Side-chain replacements in a minibinder against a DUF86 protein

The target is a DUF86 domain-containing protein from Bacillota, and the sequence shown may be one domain of it. The site is a helical surface formed by two stretches far apart in the chain, where nonpolar side chains lie among charged and polar ones.

Target sequence: MTKDIISLINKKLKELEQNLIFLKNVSFEINRENLKKDIIRYWGIERGIHICIESVIDIANILISSSEIEKPSTYRETILILSELDIIPKNFSKDLAKMVGFRNILVHDYINIDEEIILDVLNNKLNDFIRFTSYINKWVKENY

Starting binder, 64 residues: GKTQEELMEEFLKESEEILENAEGLTSDEVFRKFREVTGNYIDDLSDDNLDIGFFIFMRKLKRR

Backbone model:
């Protein structure tokens, strides 16, 4: 893996982490009753979640492109391959792949988006992004 | 090896030291140090203990 690939991964980690910090800060104050009270904040939450998920997918694609493994047909399979490469543990890859599936809901089903999905991500899934950043950083350090 | 309690005590102490030494750093720079510390424990601490440590750290980071 070249210094250019490492630099690109670190750029994506920075982007992920900036949005993650925003989402964690907001998550301390958000509940069902106030989620949509500030429409700009609500848009920021939805956008932040989308960017975090896209950053995970982007990092995974970079790592797979640097390997000899054929690019999979789905985002979910892309995440699962990270465990085959020993970058993240198998059980974590399954949890992360499930969360990446929310991307499709955010993009295609916005008219019918259940506020419970947004609340579930804020309350229960943000730590998976923290774990992901730590696994990626650890792997980069051990291999480069 | 170390018990979960010993690992958790170390993780919380190292995480707090990041915040104590954070004068002049942006939230990004502080988080990157936390990412490093988390990497040292991520294979050995239980998910529940990691989640507790994440909550404590991120709440203190917000209060800066």
């Amino acid at each position: 893996m070249t210094k250019d690939i490492i630099s690109l991964i670190n750029k994506k980690l920075k982007e992920l982490e900036q949005n993650l910090i925003f989402l964690k800060n907001v998550s301390f104050e958000i509940n069902r009753e106030n989620l949509k009270k500030d429409i700009i904040r609500y848009w920021g939450i939805e956008r932040g979640i989308h960017i975090c998920i896209e950053s995970v997918i982007d990092i995974a694609n970079i790592l797979i492109s640097s390997s000899e493994i054929e690019k999979p047909s789905t985002y979910r399979e892309t995440i699962l391959i990270l465990s085959e490469l020993d970058i993240i543990p198998k059980n974590f890859s399954k949890d992360l792949a499930k969360m990446v599936g929310f991307r499709n809901i955010l993009v295609h089903d916005y008219i019918n988006i259940d506020e419970e999905i947004i609340l579930d991500v804020l309350n229960n899934k943000l730590n998976d992004f923290i774990r992901f950043t730590s696994y990626i950083n650890k792997w980069v350090k051990e291999n480069y | 090896g170390k018990t979960q309690e010993e690992l958790m005590e170390e993780f919380l102490k190292e995480s707090e030291e990041i915040l104590e030494n954070a004068e002049g750093l942006t939230s990004d720079e502080v988080f990157r140090k936390f990412r490093e510390v988390t990497g040292n424990y991520i294979d050995d601490l239980s998910d529940d203990n990691l989640d507790i440590g994440f909550f404590i750290f991120m709440r203190k980071l917000k209060r800066r």

The binder meets the site with its second and third helices and the loop between them. Helix 2 runs past target Glu17, Ile21, Ser134 and Asn137, the loop lies near target Tyr135 and Lys138, and helix 3 covers target Lys24, Phe28, Asn127, Ile130 and Arg131. All structures and effects on binding here are computed, not measured, and reflect a prediction model's assessment of the interface. Each design is made from, and compared with, the best one so far, called the current lead.

1. Q: What happens when binder Phe55, in helix 3, changes to Asp?

A: Predicted affinity increases greatly, and this design becomes the current lead. Phe55 rests against target Phe28, whereas Asp55 forms a salt bridge with target Lys24 and a hydrogen bond to target Asn127. Pairing with these polar neighbours appears to be worth much more than the aromatic contact.

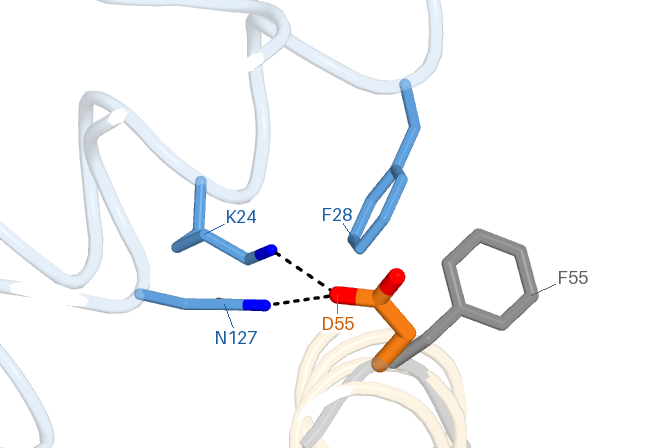
Phe55 to Asp, with the old side chain in gray, the new one in orange, and target Lys24, Phe28 and Asn127 in blue. In every panel, a dashed line is a polar contact in that particular model; some don't hold up in repeat predictions, and the text doesn't count them.

2. Q: How does the binder fare with Phe31 to Leu in helix 2 and Ile42 to Val in the loop?

A: The predicted effect is strongly negative, so the lead stands. Leu31 still touches target Glu17 and Ile21 but no longer reaches Ile130. Val42 adds a backbone hydrogen bond with target Tyr135 but loses Arg131. Both side chains are smaller, so reduced packing is a likely cause, though their shares cannot be separated.

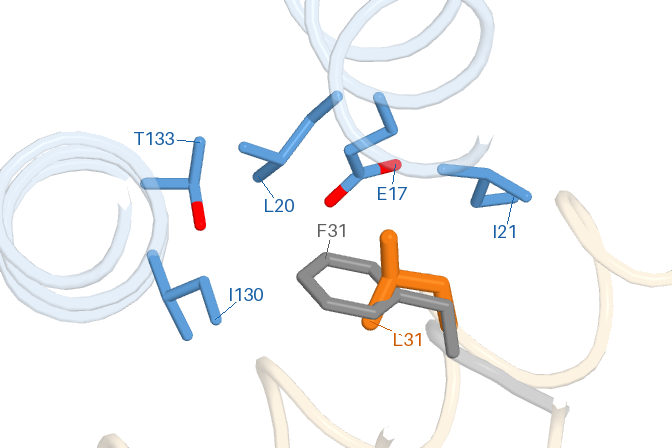
Phe31 to Leu, with target Glu17, Leu20, Ile21 and Ile130.

3. Q: What follows from binder Glu16 to Arg in helix 1, together with Glu36 to Asp in helix 2?

A: Predicted affinity is about the same, and neither replacement is kept. Position 16 makes no lasting contact with the target in either form. The shorter Asp36 retains the hydrogen bond to target Asn137 and the salt bridge with Lys141, which probably explains the tolerance.

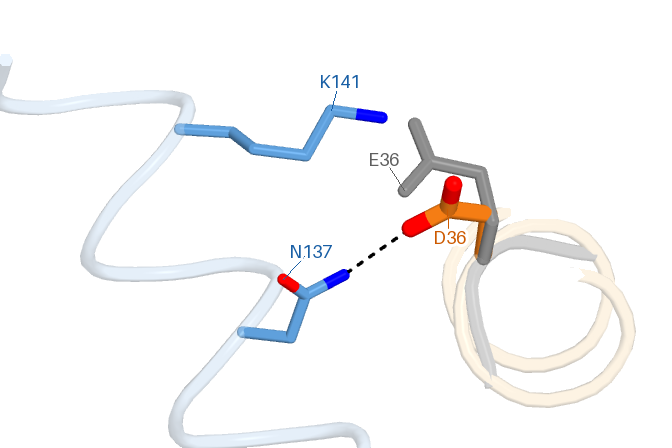
Glu36 to Asp, with target Asn137 and Lys141.

4. Q: In binder helix 3, what is the effect of Asp47 to Ser plus Phe54 to Met?

A: The pair is predicted to strengthen binding, and both carry forward. Ser47 trades a salt bridge with target Arg131 for a hydrogen bond, keeping the backbone one, and binder Leu50 now leans on that arginine. Met54 touches target Asn127, Ile130 and Arg131, just as Phe does. Its flexible chain may fit more comfortably, but neither replacement can be credited alone.

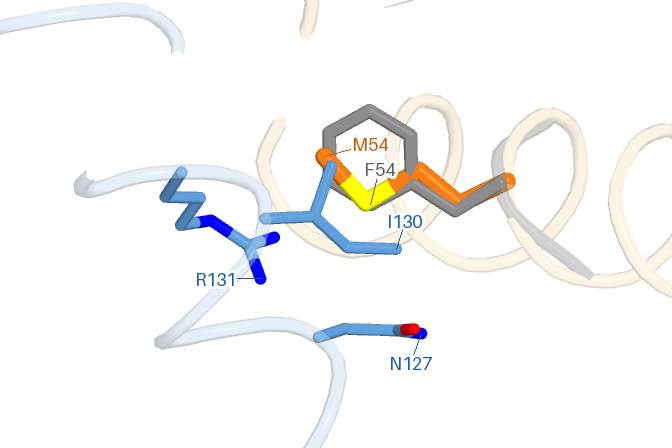
Phe54 to Met, with target Asn127, Ile130 and Arg131.

5. Q: What do binder Leu19 to Phe in helix 1 and Lys62 to Tyr in helix 3 do together?

A: The predicted effect is positive, giving a new lead with both. Lys62 contacts target Asn25 and forms a salt bridge with Glu29. Tyr62 lies against target Asn25, Phe28 and Glu29 and hydrogen-bonds to the last. This broader coverage is a plausible cause, although Phe19, which like Leu has no stable target contact, could contribute indirectly.

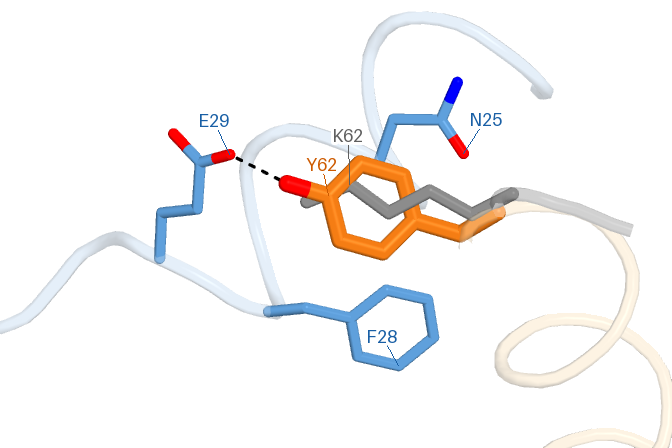
Lys62 to Tyr, with target Asn25, Phe28 and Glu29.

6. Q: How does binder Met54 to Gln compare with the current lead?

A: Predicted affinity decreases, and Met stays. Gln54 keeps target Asn127 and Ile130 but loses Arg131, and binder Ser47 drops a hydrogen bond to that arginine. Gln and Met are similar in length, which suggests that a polar amide is less suited to lying beside the target's isoleucine and the hydrocarbon stem of its arginine.

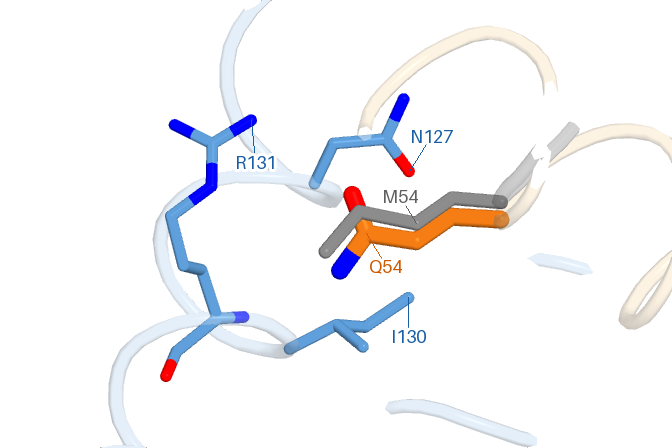
Met54 to Gln, with target Asn127, Ile130 and Arg131.

7. Q: What if binder helix 3 takes both Asp55 to Thr and Tyr62 to Val?

A: This design is predicted to weaken binding and is set aside. Thr55 only grazes target Lys24 and Asn127, giving up the salt bridge and hydrogen bond. Val62 retains target Asn25 and Phe28 but falls short of Glu29. Either loss of polar pairing could account for the decline.

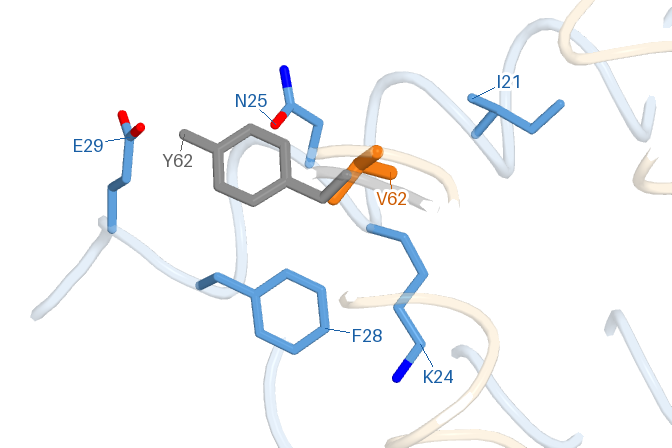
Tyr62 to Val, with target Asn25, Phe28 and Glu29.

8. Q: What comes of combining binder Met54 to His with Tyr62 to Leu?

A: Predicted affinity decreases sharply, leaving the lead in place. His54 keeps target Ile130 and Arg131 but loses Asn127, while Leu62 misses target Glu29. Target Arg131 also loses its contact with binder Leu50 and its backbone hydrogen bond with binder Ser47. A rigid, polar ring may disturb that cluster, but its effect is not isolated here.

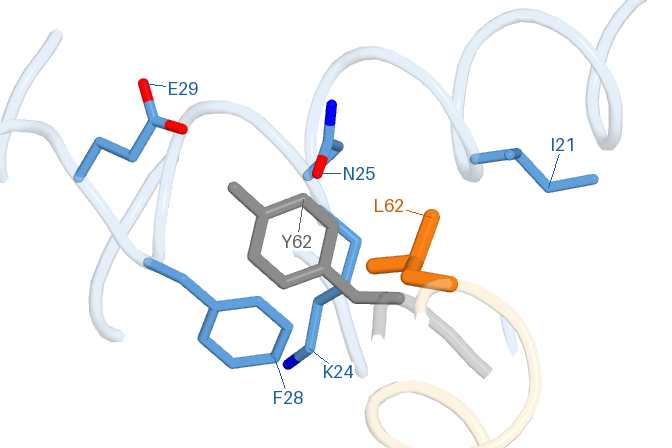
Tyr62 to Leu, with target Asn25, Phe28 and Glu29.

9. Q: What is the effect of binder Phe31 to Ser on its own?

A: It is predicted to weaken binding greatly, so Phe remains. The ring spans target Glu17, Leu20, Ile21 and Ile130, and serine reaches only Ile21. Binder Glu36 also loses its hydrogen bond to target Asn137. A small polar residue seems unable to cover this largely hydrophobic patch.

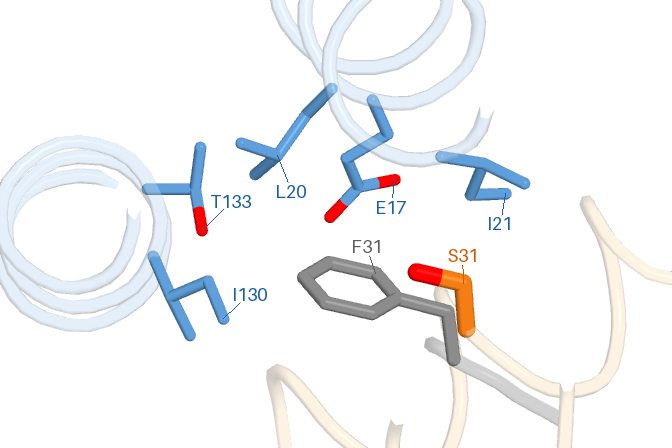
Phe31 to Ser, with target Glu17, Leu20, Ile21 and Ile130.

10. Q: How does Asp28 to Thr, in binder helix 2, turn out?

A: The predicted effect is roughly neutral, and the lead is unchanged. Asp28 hydrogen-bonds to target Gln18, whereas Thr28 merely brushes the surface. That bond apparently adds little, perhaps because water can satisfy the same groups.

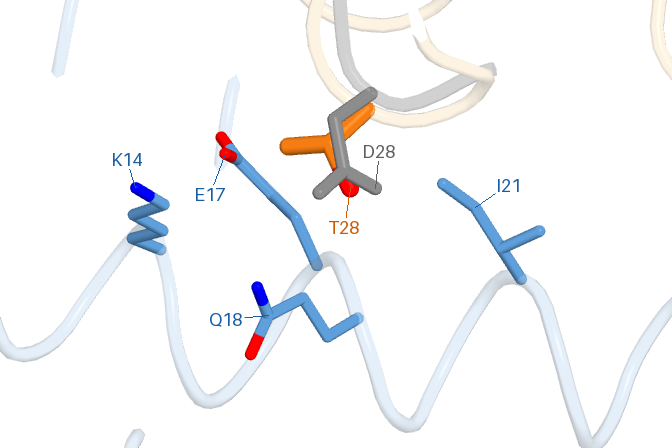
Asp28 to Thr, with target Lys14, Glu17, Gln18 and Ile21.

11. Q: What happens with Arg32 to Asp, also in binder helix 2?

A: The predicted effect is negative, and Arg is retained. Arg32 makes only slight contact with target Glu17. Asp32 gains a salt bridge with target Lys14 but puts its negative charge near that of Glu17. The repulsion probably outweighs the new pairing, a reason to consider every charged neighbour of a position.

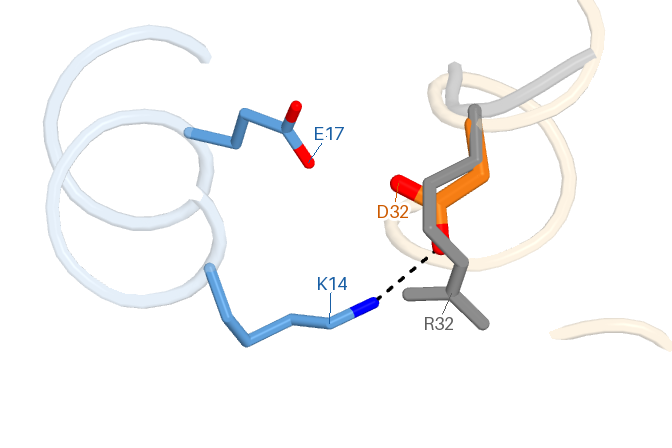
Arg32 to Asp, with target Lys14 and Glu17.

12. Q: How does the binder respond to Thr38 to Phe and Gly39 to Glu in helix 2?

A: Predicted affinity decreases markedly, and neither is adopted. Phe38 adds target Arg131 to the existing Ser134 contact. Where glycine hardly meets the target, Glu39 bonds with target Asn137 and Lys141. However, binder Phe31, Arg35 and Glu36 each lose an interaction, so the added bulk may shift the helix from its previous fit.

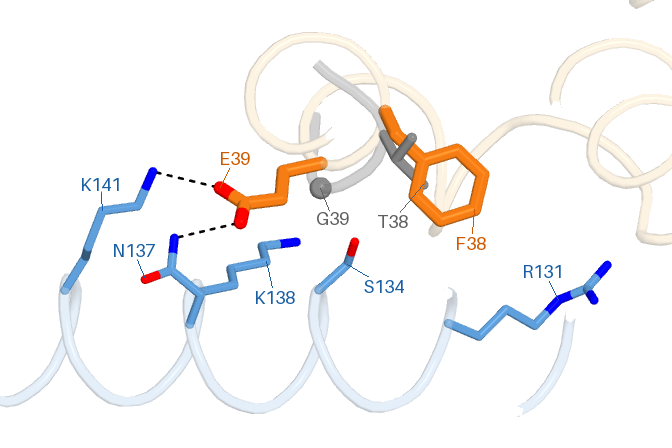
Thr38 to Phe and Gly39 to Glu, with target Arg131, Ser134, Asn137, Lys138 and Lys141.

13. Q: What results from binder Phe31 to Trp alongside Ile42 to Met?

A: The combination is predicted to weaken binding substantially, and the lead holds. Trp31 gains a hydrogen bond to target Glu17 but loses Leu20 and Ile21. Met42 keeps target Tyr135 and exchanges Arg131 for Ser134. The larger ring may sit poorly on the nonpolar patch, though the loop replacement could share responsibility.

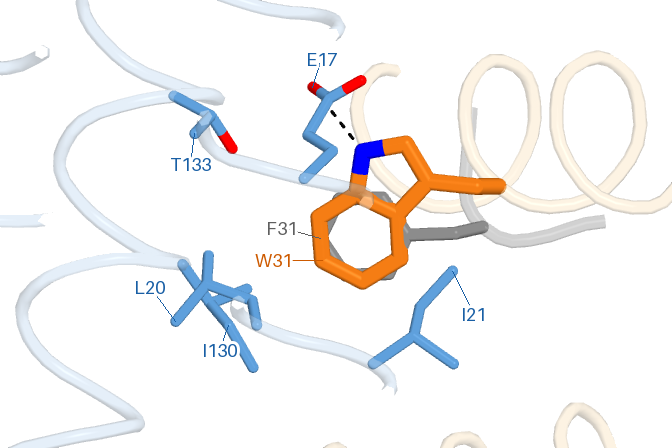
Phe31 to Trp, with target Glu17, Leu20, Ile21 and Ile130.

14. Q: What about binder Phe34 to Met in helix 2, with Asp55 to Asn in helix 3?

A: Predicted affinity decreases, so both are dropped. Phe34 skims target Ile130, and Met34 has no persistent target contact. Asn55 hydrogen-bonds to target Lys24 and Asn127 but, being neutral, forms no salt bridge. This fits a preference for negative charge at position 55, although an effect of Met34 cannot be excluded.

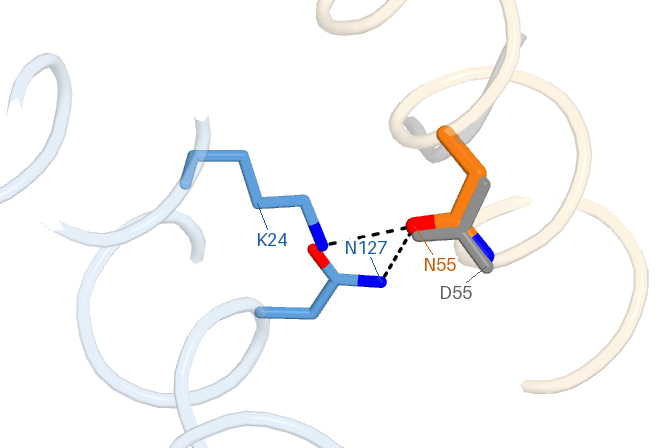
Asp55 to Asn, with target Lys24 and Asn127.

15. Q: What does Arg35 to Val do in binder helix 2?

A: Predicted affinity barely changes, and the lead keeps Arg. Val35 loses the salt bridge with target Glu17 but still sits against Thr133, Ser134 and Asn137, with the backbone hydrogen bond to Ser134 intact. Binder Arg32 now hydrogen-bonds to target Asn137 in place of binder Arg35 and Glu36, which may partly compensate.

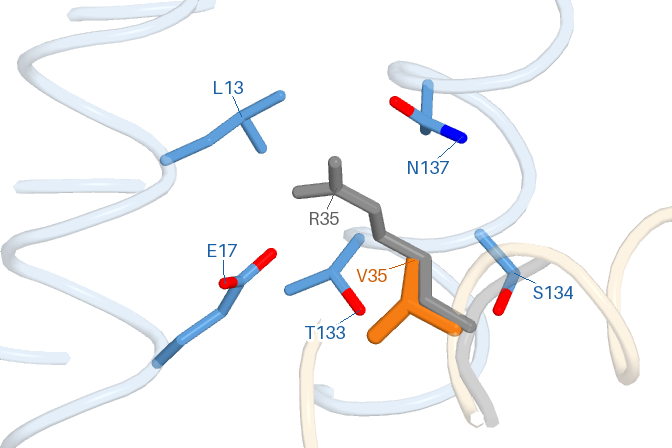
Arg35 to Val, with target Glu17, Thr133, Ser134 and Asn137.

16. Q: How does the binder fare with Ser27 to Phe in helix 2 and Ser47 to Thr in helix 3?

A: The predicted effect is large and negative, so both serines stay. Ser27 lightly touches target Ile21, while Phe27 finds no consistent partner on the target. Thr47 loses the hydrogen bonding that serine makes with target Arg131. Its extra methyl group may hinder that approach, or the bulky Phe27 may unsettle the binder.

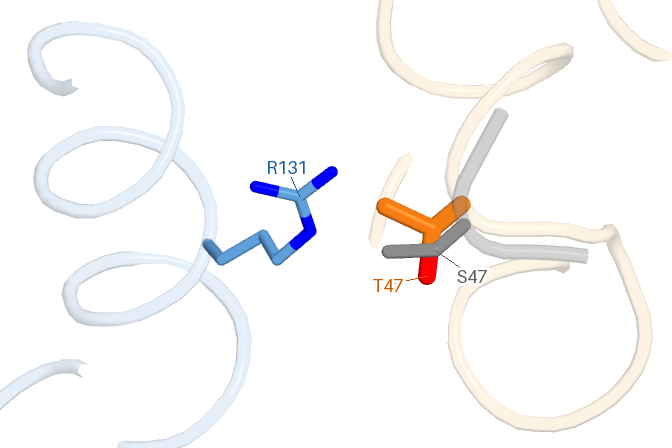
Ser47 to Thr, with target Arg131.

The best overall is design 5, whose predicted affinity is far above that of the start and whose interface is modelled with confidence. It carries Leu19 to Phe, Asp47 to Ser, Phe54 to Met, Phe55 to Asp and Lys62 to Tyr.

Final binder sequence: GKTQEELMEEFLKESEEIFENAEGLTSDEVFRKFREVTGNYIDDLSSDNLDIGMDIFMRKLYRR

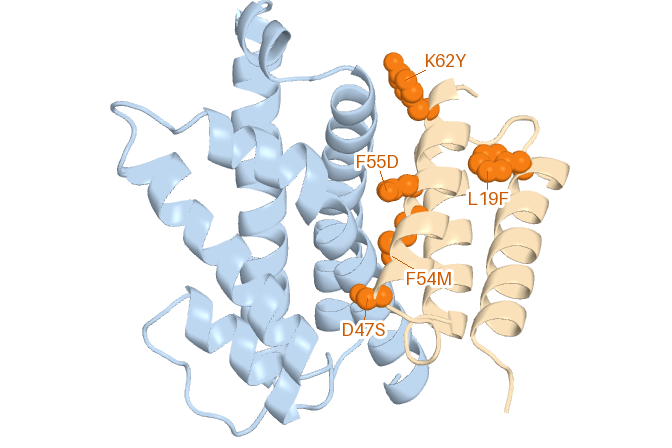
The whole final complex, with the target in pale blue, the binder in pale orange and the side chains that differ from the start as orange spheres.

For this target, the predictions favor a nonpolar centre bordered by well-matched polar groups. The clearest evidence, from single replacements, supports binder Phe31 over target Leu20, Ile21 and Ile130, a negative Asp55 beside target Lys24 and Asn127, and a nonpolar Met54 against target Ile130 and Arg131. Paired replacements suggest, less firmly, binder Tyr62 to span target Asn25, Phe28 and Glu29, and binder Ile42 and a small, hydrogen-bonding Ser47 around target Arg131.

Binder positions 28, 35 and 36 tolerate the replacements tried. The predictions disfavor a small polar residue at 31, a polar amide at 54 and an acid at 32, near target Glu17. Designs with Leu or Trp at 31, a neutral residue at 55, a shorter aliphatic one at 62 or added bulk at 38 and 39 also fall behind. New contacts seem to help only when the central packing is preserved and nearby charges are compatible.